The surface this antibody covers is a patchwork of helix, strand and loop on a bacterial RNA-binding S4 domain-containing protein. The binder is an Fv, and its heavy and light chains are each numbered sequentially, not by an antibody convention. All structures and binding changes here are computed, and none has been confirmed by measurement.

The target sequence: MNEVRIKDAYIKLDQALKLSGACDLGSDAKYAIQGGKVSVNGEVEERRGRKLHPGDCFSFDGHDYRIVGA

The starting design: VH: QVQLVQSGGEVKKPGASVKVSCKASGYTFTDDFISWVRQAPGQGLEWMGWINPDYDAINYEQKFQGRVTMTTDTSTGTAYMELRSLTSDDTAVYYCARAKEFKFGGDAGRFMDVWGQGTTVTVSS VL: DIQLTQSPDSLAVSLGERATINCKSSQSLTFFPYAEKRLAWYQQKPGQPPKLLIYWASTRASGVPDRFSGSGSGTDFTLTISSLQAEDVAVYYCQQKRFATLTFGGGTKVDIK

Here is the predicted structure of the unmutated complex.
């Protein structure tokens, strides 16, 4: 399980994709999310600004990620 | 002056784990990713994954998911890669590399511009 | 995922002659401008770690001699050594990343003939 550790209450989905290196640019993340290629908690998410809290998971390009609190 | 210095070679038995360290110096550790790449004897390069030290944001190559753990200690500027449940197929030189962001027009990408010296891990019964 | 096929697997070239190495991607990275140029070349000399040689398909890394040049886009990329030197004996790897997956080519070994 890949992880993204945050110290704030949440992280936006497009930011999580960039910080893990799954996407190189914000426009790459926008393409992936708005193209229906990303799932959050098992369901397709098409909003770039979807807030992810500790315990939330997202999937992209055959990889699973979990948001972890400080 | 950017350097990545890795821990020494190790000999392990099947079923054991190995933890390789990679000490970074000469740059701000949290600015760039640390990538891990291995090379079996006589074989090509195989990417294992990378970690963004700023958020401990990790991306493992699917082949290694469940067996690999990548961590950092930002206070010492050190990255770690632990590989569990070793088999003889895991005999390789393990490299860490800095994956630095480079820009081209309106695009950005990461390329491994500085490499550690490599750590030889031998798995034998 | 992207497969990168390098050809040839090995070649022998006389000192001062041109060496040409090909890398072919199984898929184009065409979703953004310049994405198809997200390709790098690495040089690995015997007993040494890899060294970044070319990034963005054609940009030489710092300290890389002018005899090394990269070209191509889309699915077909080429590394050229215009006048092979003894110190260029190495294995050369191309590399691309598509989203979360980073892939190396299988390598091309270059020797002196």
């Amino acid at each position: 399980m890949n992880e993204v550790r945050i110290k704030d209450a949440y992280i936006k989905l497009d930011q999580a994709l960039k910080l893990s290196g799954a996407c190189d640019l914000g426009s790459d993340a926008k393409y992936a999310i708005q193209g229906g290629k990303v799932s959050v908690n098992g369901e397709v998410e098409e909003r770039r600004g979807r807030k992810l809290h500790p315990g939330d998971c997202f999937s992209f390009d055959g990889h699973d990620y979990r948001i972890v609190g400080a | 002056q950017v350097q990545l210095v890795q821990s020494g070679g190790e000999v392990k038995k099947p079923g054991a784990s190995v933890k390789v360290s990679c000490k970074a110096s000469g740059y701000t550790f949290t600015d760039d990713f640390i990538s891990w790449v291995r090379q079996a004897p006589g074989q090509g390069l195989e990417w294992m994954g990378w970690i963004n030290p700023d958020y401990d944001a990790i991306n493992y190559e699917q082949k290694f998911q469940g067996r690999v753990t990548m961590t950092t200690d930002t206070s010492t500027g050190t990255a770690y890669m632990e590989l569990r449940s070793l088999t003889s197929d895991d005999t390789a030189v393990y490299y860490c590399a800095r994956a630095k962001e480079f820009k081209f027009g309106g695009d950005a990408g990461r390329f491994m511009d500085v490499w550690g010296q490599g750590t030889t891990v031998t798995v034998s019964s | 995922d992207i497969q990168l096929t390098q050809s040839p697997d090995s070649l022998a070239v006389s000192l001062g002659e041109r060496a040409t190495i090909n890398c072919k991607s199984s898929q184009s990275l065409t979703f953004f401008p310049y994405a198809e140029k997200r390709l790098a070349w690495y040089q690995q000399k015997p007993g040494q770690p890899p060294k970044l040689l070319i990034y963005w398909a054609s940009t030489r890394a710092s300290g890389v001699p002018d005899r090394f040049s990269g070209s191509g886009s889309g699915t077909d990329f080429t590394l050229t050594i215009s006048s092979l030197q003894a110190e260029d004996v190495a294995v050369y790897y191309c590399q691309q990343k598509r989203f979360a997956t980073l892939t190396f080519g299988g390598g091309t070994k270059v020797d002196i003939k």

Heavy-chain loops lie along the target's Glu3 to Arg5 strand and over Leu19 to Gly21, while the light chain faces Asp24, Asp28, Tyr31 and the region around Asp61. Each design is compared with the baseline, the best design so far.

Heavy-chain F33L appears detrimental to predicted binding. Phe33, in CDR-H1, rests on the target's Ser20 and Gly21, where a flat ring may cover the exposed backbone better than a branched chain. The leucine variant has no reliable pose to test that idea, and Phe33 stays.

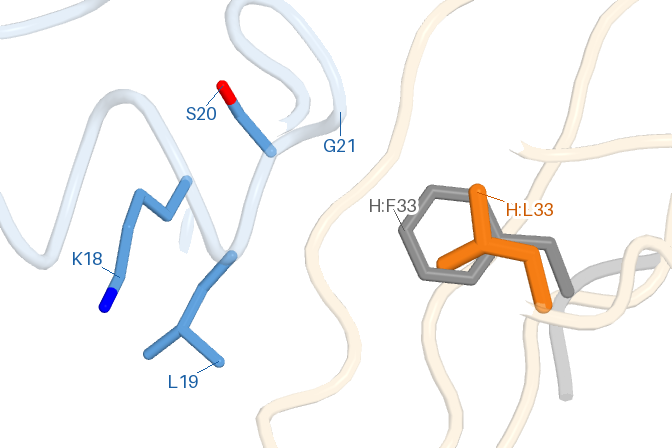
Heavy-chain F33L near target Lys18 to Gly21, with the old side chain gray, the new one orange and target residues blue. Here and below, any dashes link polar atoms that lie close in one sampled model; only those that persist from model to model count as bonds in the text.

Carrying heavy-chain D56E, the binder is predicted to bind like the baseline. The longer acid in CDR-H2 keeps the salt bridge to the target's Arg5 and also packs against it. Either length seems to serve, and Asp56 remains.

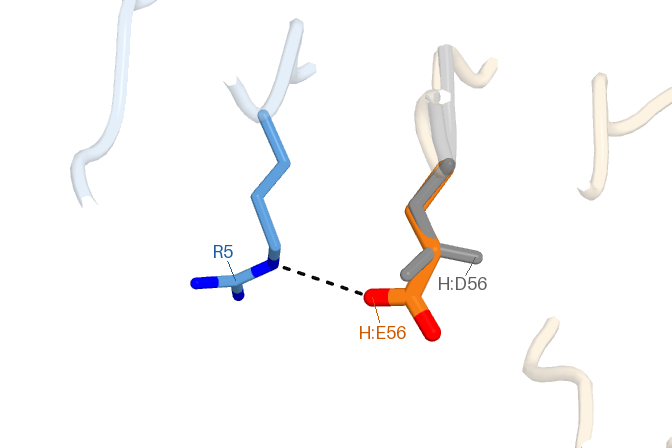
Heavy-chain D56E beside target Arg5.

When heavy-chain R110G is introduced, predicted binding is greatly weakened. Arg110 only grazes the target's Asp24, and the variant's pose is uncertain, so contacts do not explain the loss. Glycine may loosen CDR-H3 or remove a useful charge near an acidic patch. Arg110 is kept.

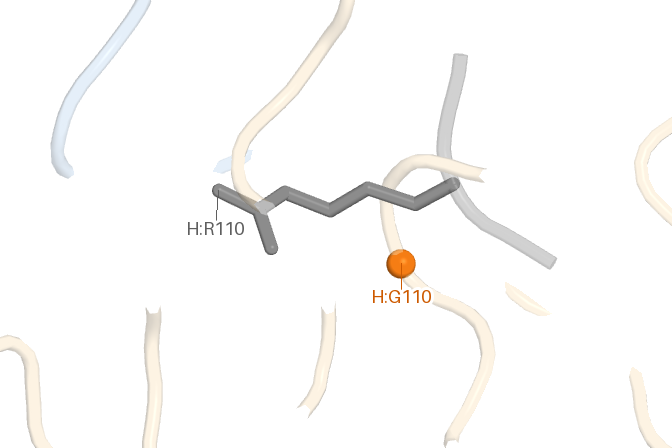
Heavy-chain R110G, with no target residue close enough to draw.

The light-chain F99W variant is predicted to bind more strongly than the baseline. Phe99, in CDR-L3, packs against the target's Tyr31, Phe60 and Asp61. Tryptophan keeps the latter two and trades Tyr31 for Cys23, Asp28 and Ala32. The larger ring plausibly fills this site better, even though light-chain Arg98 loses its salt bridge to target Asp61. This design becomes the baseline.

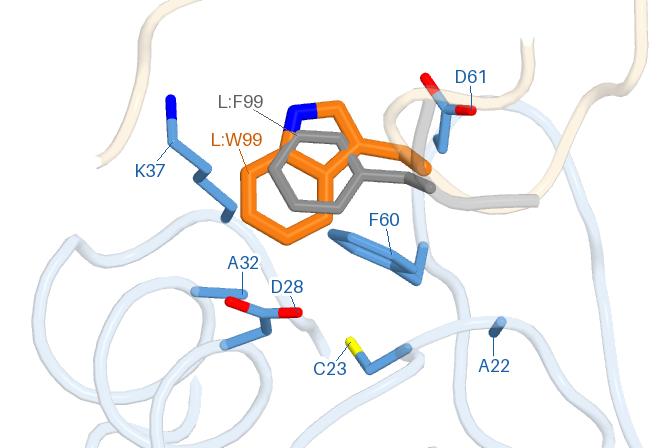
Light-chain F99W among target Cys23, Asp28, Ala32, Phe60 and Asp61.

Following heavy-chain I58T, computed affinity increases. Ile58, in CDR-H2, pairs with the target's Glu3 through a backbone hydrogen bond. Threonine preserves that and adds hydrogen bonds to target Asn2 and the Glu3 backbone. Its hydroxyl likely suits this polar strand edge better than a hydrocarbon does. The substitution joins the baseline.

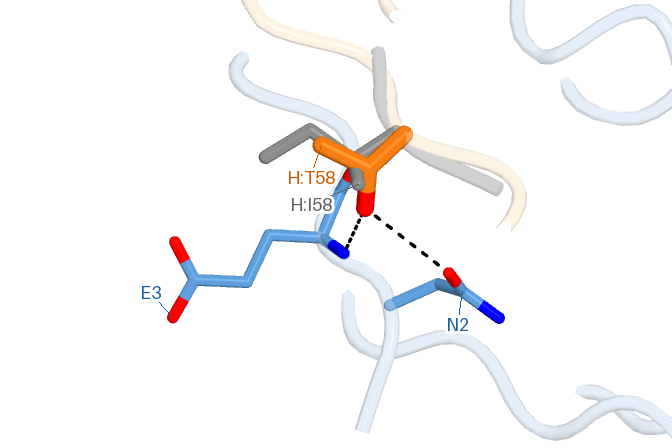
Heavy-chain I58T beside target Asn2 and Glu3.

With heavy-chain G109P and light-chain F32I together, predicted affinity turns out lower. Position 109 just brushes the target's Asp24 before and after, and position 32 holds no steady contact with either side chain. Proline could constrain CDR-H3, but neither substitution can be singled out. Both are dropped.

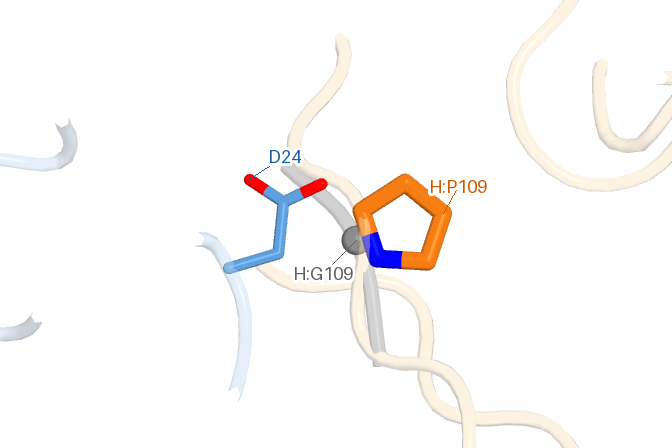
Heavy-chain G109P near target Asp24.

Light-chain F32L/Y34R appears beneficial to binding in the model. In CDR-L1, Leu32 settles against the target's Asp28 and Tyr31, which Phe32 no longer steadily touched. Arg34 gives up the tyrosine's packing on target Ser27, while light-chain Trp99 gains contact with target Lys37. The loop may simply sit better, though the credit belongs to the pair. Both are carried forward.

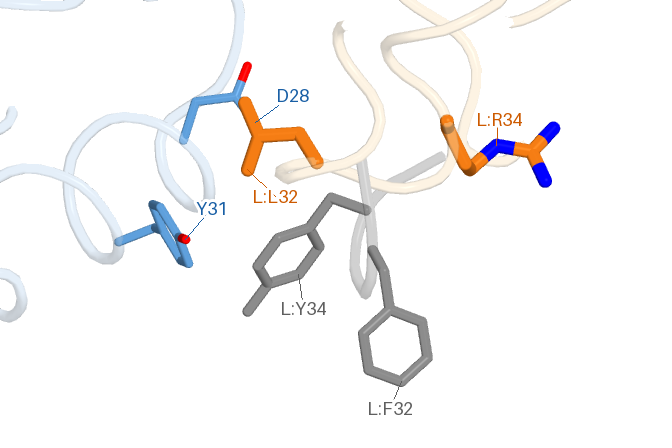
Light-chain F32L/Y34R near target Asp28 and Tyr31, with the old binder laid onto the new pose.

Carrying heavy-chain F33P, the binder is expected to bind far worse than the baseline. Proline loses the ring's packing on the target's Ser20 and Gly21, and heavy-chain Asp56 loses its salt bridge to target Arg5. As with leucine, the missing aromatic face is a likely cause. Phe33 stays.

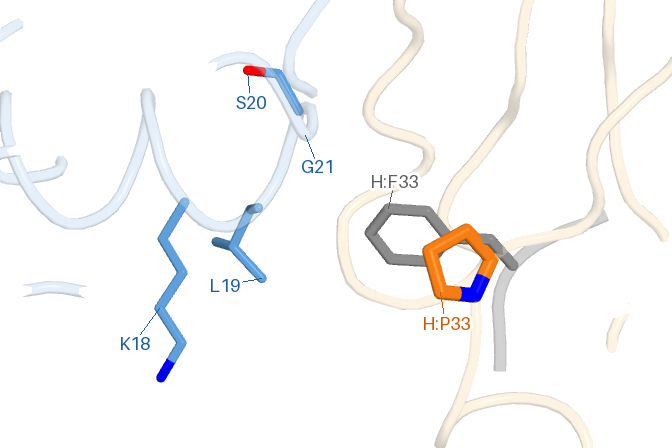
Heavy-chain F33P near target Lys18 to Gly21.

Introducing heavy-chain G106L leaves predicted binding essentially unchanged. Glycine and leucine alike only skim the target's Leu25, so the extra hydrophobic bulk in CDR-H3 seems to find little to bury itself against. The baseline stands.

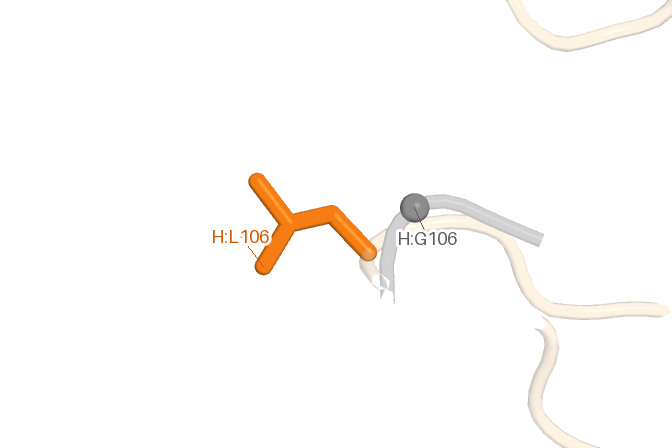
Heavy-chain G106L, with no target residue within drawing range.

The light-chain A100M variant binds far less strongly than the baseline in the model. Ala100, in CDR-L3, tucks against the target's Ala22 and His63, and its backbone hydrogen-bonds to Asp61. Methionine keeps all of these, though neighboring Trp99 loses target Lys37. The contacts hardly explain so large a drop, but crowding is a reasonable guess. Alanine is retained.

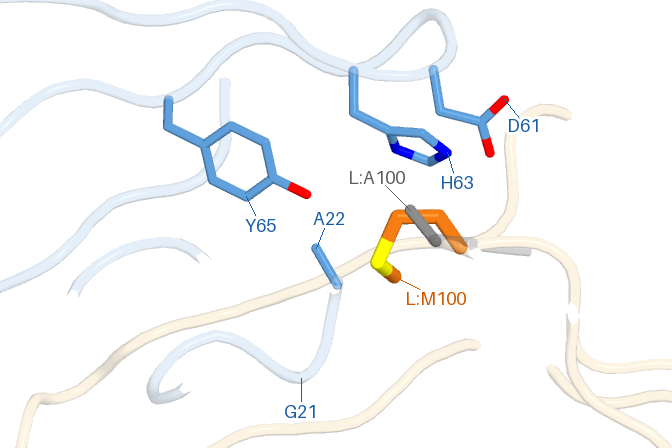
Light-chain A100M among target Gly21, Ala22, Asp61, His63 and Tyr65.

Following light-chain F31Q, predicted affinity is maintained. This CDR-L1 position exchanges packing on the target's Tyr31 for a hydrogen bond to its Asp28, apparently an even trade. Phe31 remains.

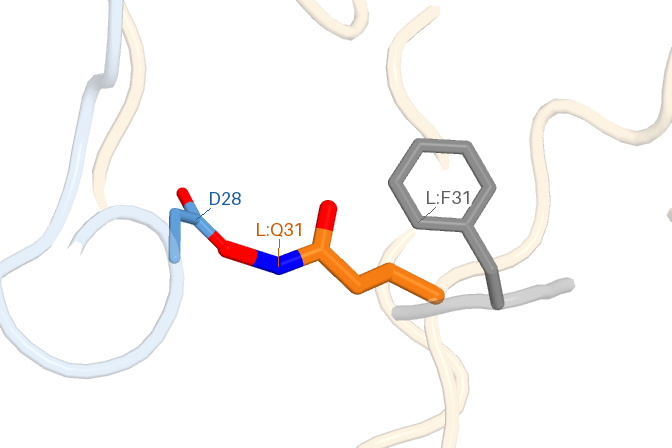
Light-chain F31Q beside target Asp28, with the old binder laid onto the new pose.

Computed affinity after light-chain A100N turns out lower. Asparagine hydrogen-bonds to the target's Tyr65 and the Phe60 backbone, but gives up alanine's packing on Ala22 and its backbone bond to Asp61. Both a polar and a nonpolar replacement have now fared worse, suggesting that small size matters here. Ala100 stays.

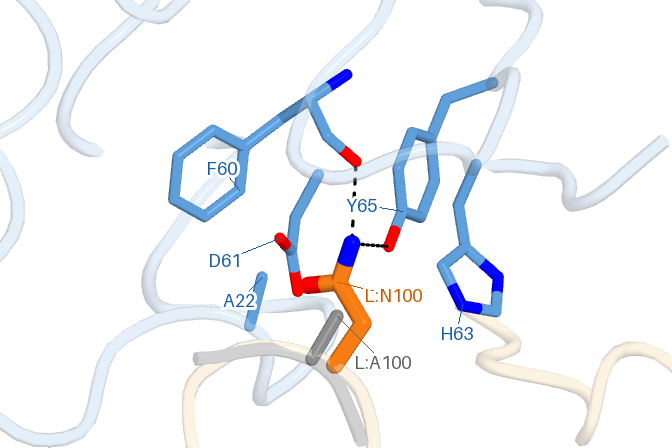
Light-chain A100N among target Ala22, Phe60, Asp61, His63 and Tyr65.

Light-chain R38A appears inconsequential for predicted binding. That is surprising, since Arg38 in CDR-L1 forms salt bridges with the target's Asp24 and Asp28, and alanine makes no steady contact. Such charge pairs may barely repay the cost of shedding water. The baseline keeps Arg38.

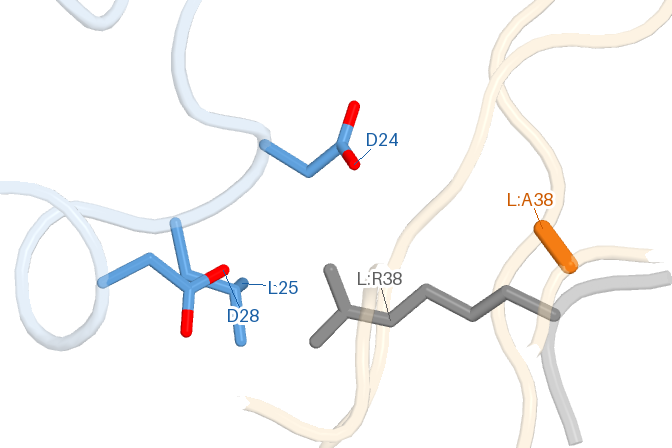
Light-chain R38A near target Asp24, Leu25 and Asp28.

Carrying heavy-chain G109A and light-chain L32I, the binder is modelled to bind like the baseline. Ala109 grazes the target's Asp24 as glycine did, and Ile32 keeps contact with target Asp28 but loses Tyr31. Tolerance of isoleucine here hints that proline was the trouble in G109P/F32I, although the backgrounds differ. Neither substitution is adopted.

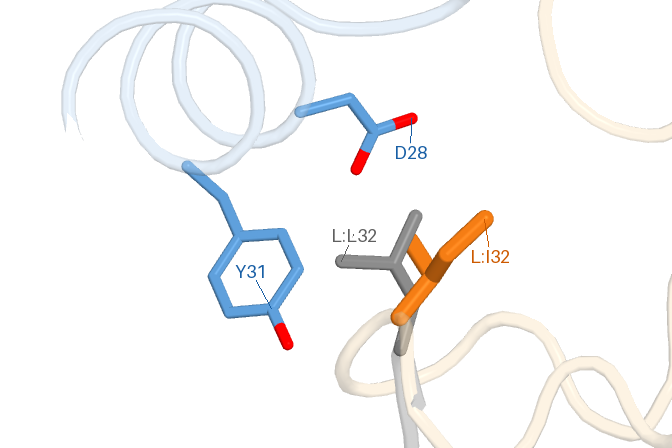
Light-chain L32I beside target Asp28 and Tyr31.

When light-chain L32I/R98S is introduced, predicted binding is about the same. Ile32 now barely reaches the target's Tyr31, and Ser98 loses what was only a glancing contact with target Asp61. Neither original contact looks essential, and the baseline is unchanged.

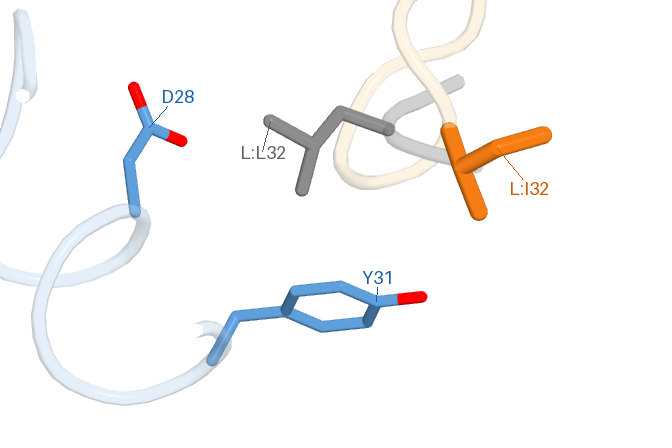
Light-chain L32I near target Asp28 and Tyr31.

The heavy-chain E101F variant is expected to bind as strongly as the baseline. Glu101, in CDR-H3, hardly touches the target's Asp24, whereas phenylalanine packs against it. A ring is a poor partner for a carboxylate, which may be why the added contact brings no gain. Glu101 remains.

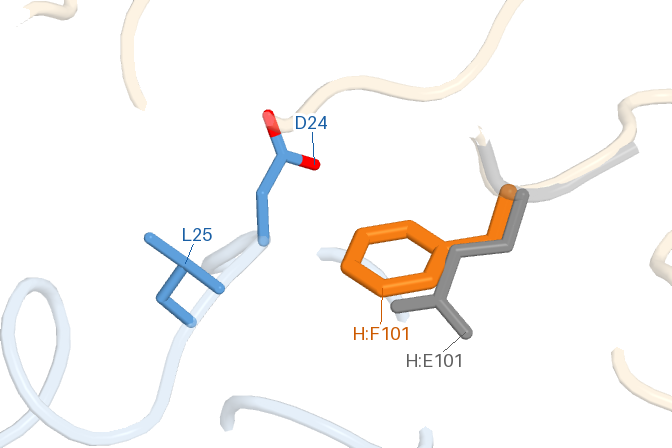
Heavy-chain E101F near target Asp24 and Leu25.

Following heavy-chain N52L, predicted affinity decreases. Asn52, in CDR-H2, hydrogen-bonds to the backbone of the target's Leu19, and leucine can only pack there. The salt bridge from heavy-chain Asp56 to target Arg5 also disappears. Covering a polar backbone group without bonding to it is probably costly, and Asn52 is kept.

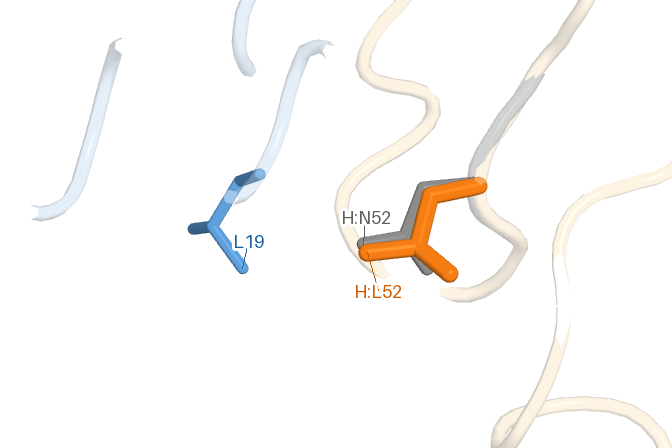
Heavy-chain N52L beside target Leu19.

With heavy-chain F33D and light-chain L32Y together, computed affinity turns out much lower. Asp33 loses the packing on the target's Ser20 and Gly21, and Tyr32 loses that on Asp28 and Tyr31. Hydrogen bonds from heavy-chain Asn52 and Thr58 go too. The earlier losses at position 33 make aspartate the suspect, but this pair does not isolate it. Both are discarded.

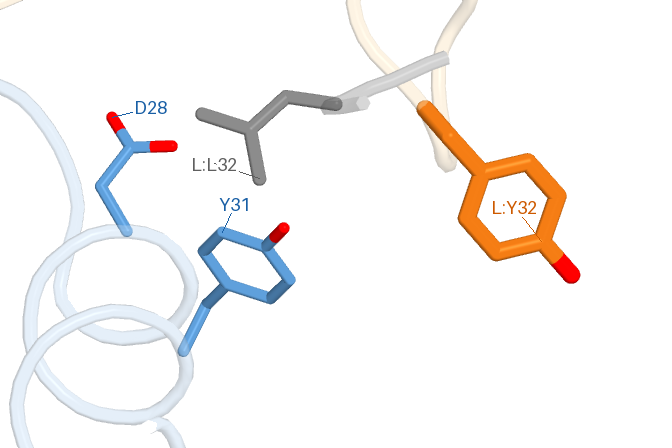
Light-chain L32Y near target Asp28 and Tyr31.

The best design overall combines heavy-chain I58T with light-chain F32L/Y34R/F99W. It is predicted to bind far better than the starting design, with a confidently modelled interface.

The final design: VH: QVQLVQSGGEVKKPGASVKVSCKASGYTFTDDFISWVRQAPGQGLEWMGWINPDYDATNYEQKFQGRVTMTTDTSTGTAYMELRSLTSDDTAVYYCARAKEFKFGGDAGRFMDVWGQGTTVTVSS VL: DIQLTQSPDSLAVSLGERATINCKSSQSLTFLPRAEKRLAWYQQKPGQPPKLLIYWASTRASGVPDRFSGSGSGTDFTLTISSLQAEDVAVYYCQQKRWATLTFGGGTKVDIK

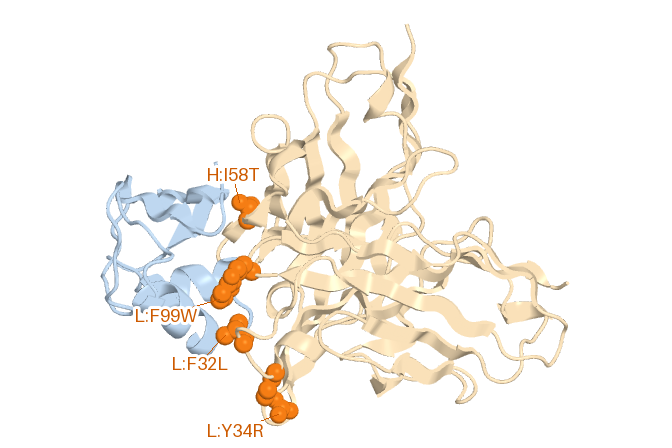
The final complex, with the target pale blue, the binder pale orange and side chains that differ from the start as orange spheres.

For this target, the predictions favor aromatic rings in two places: phenylalanine at heavy-chain 33, over the target's Ser20 and Gly21, and tryptophan at light-chain 99, between the target's Asp28 to Ala32 stretch and its Phe60. Light-chain 100 does best kept small. Along the target's polar backbone they favor compact hydrogen-bonding side chains, with heavy-chain Asn52 at target Leu19 and Thr58 at target Asn2 and Glu3. Either acid at heavy-chain 56 suits target Arg5, and light-chain Leu32 and Arg34 are favored as a pair.

The predictions are largely indifferent to the changes tried at light-chain 31 and 38 and heavy-chain 101 and 106. They argue against removing the Phe33 ring, enlarging Ala100, making Asn52 hydrophobic or replacing heavy-chain Arg110 with glycine, however little that arginine seems to touch.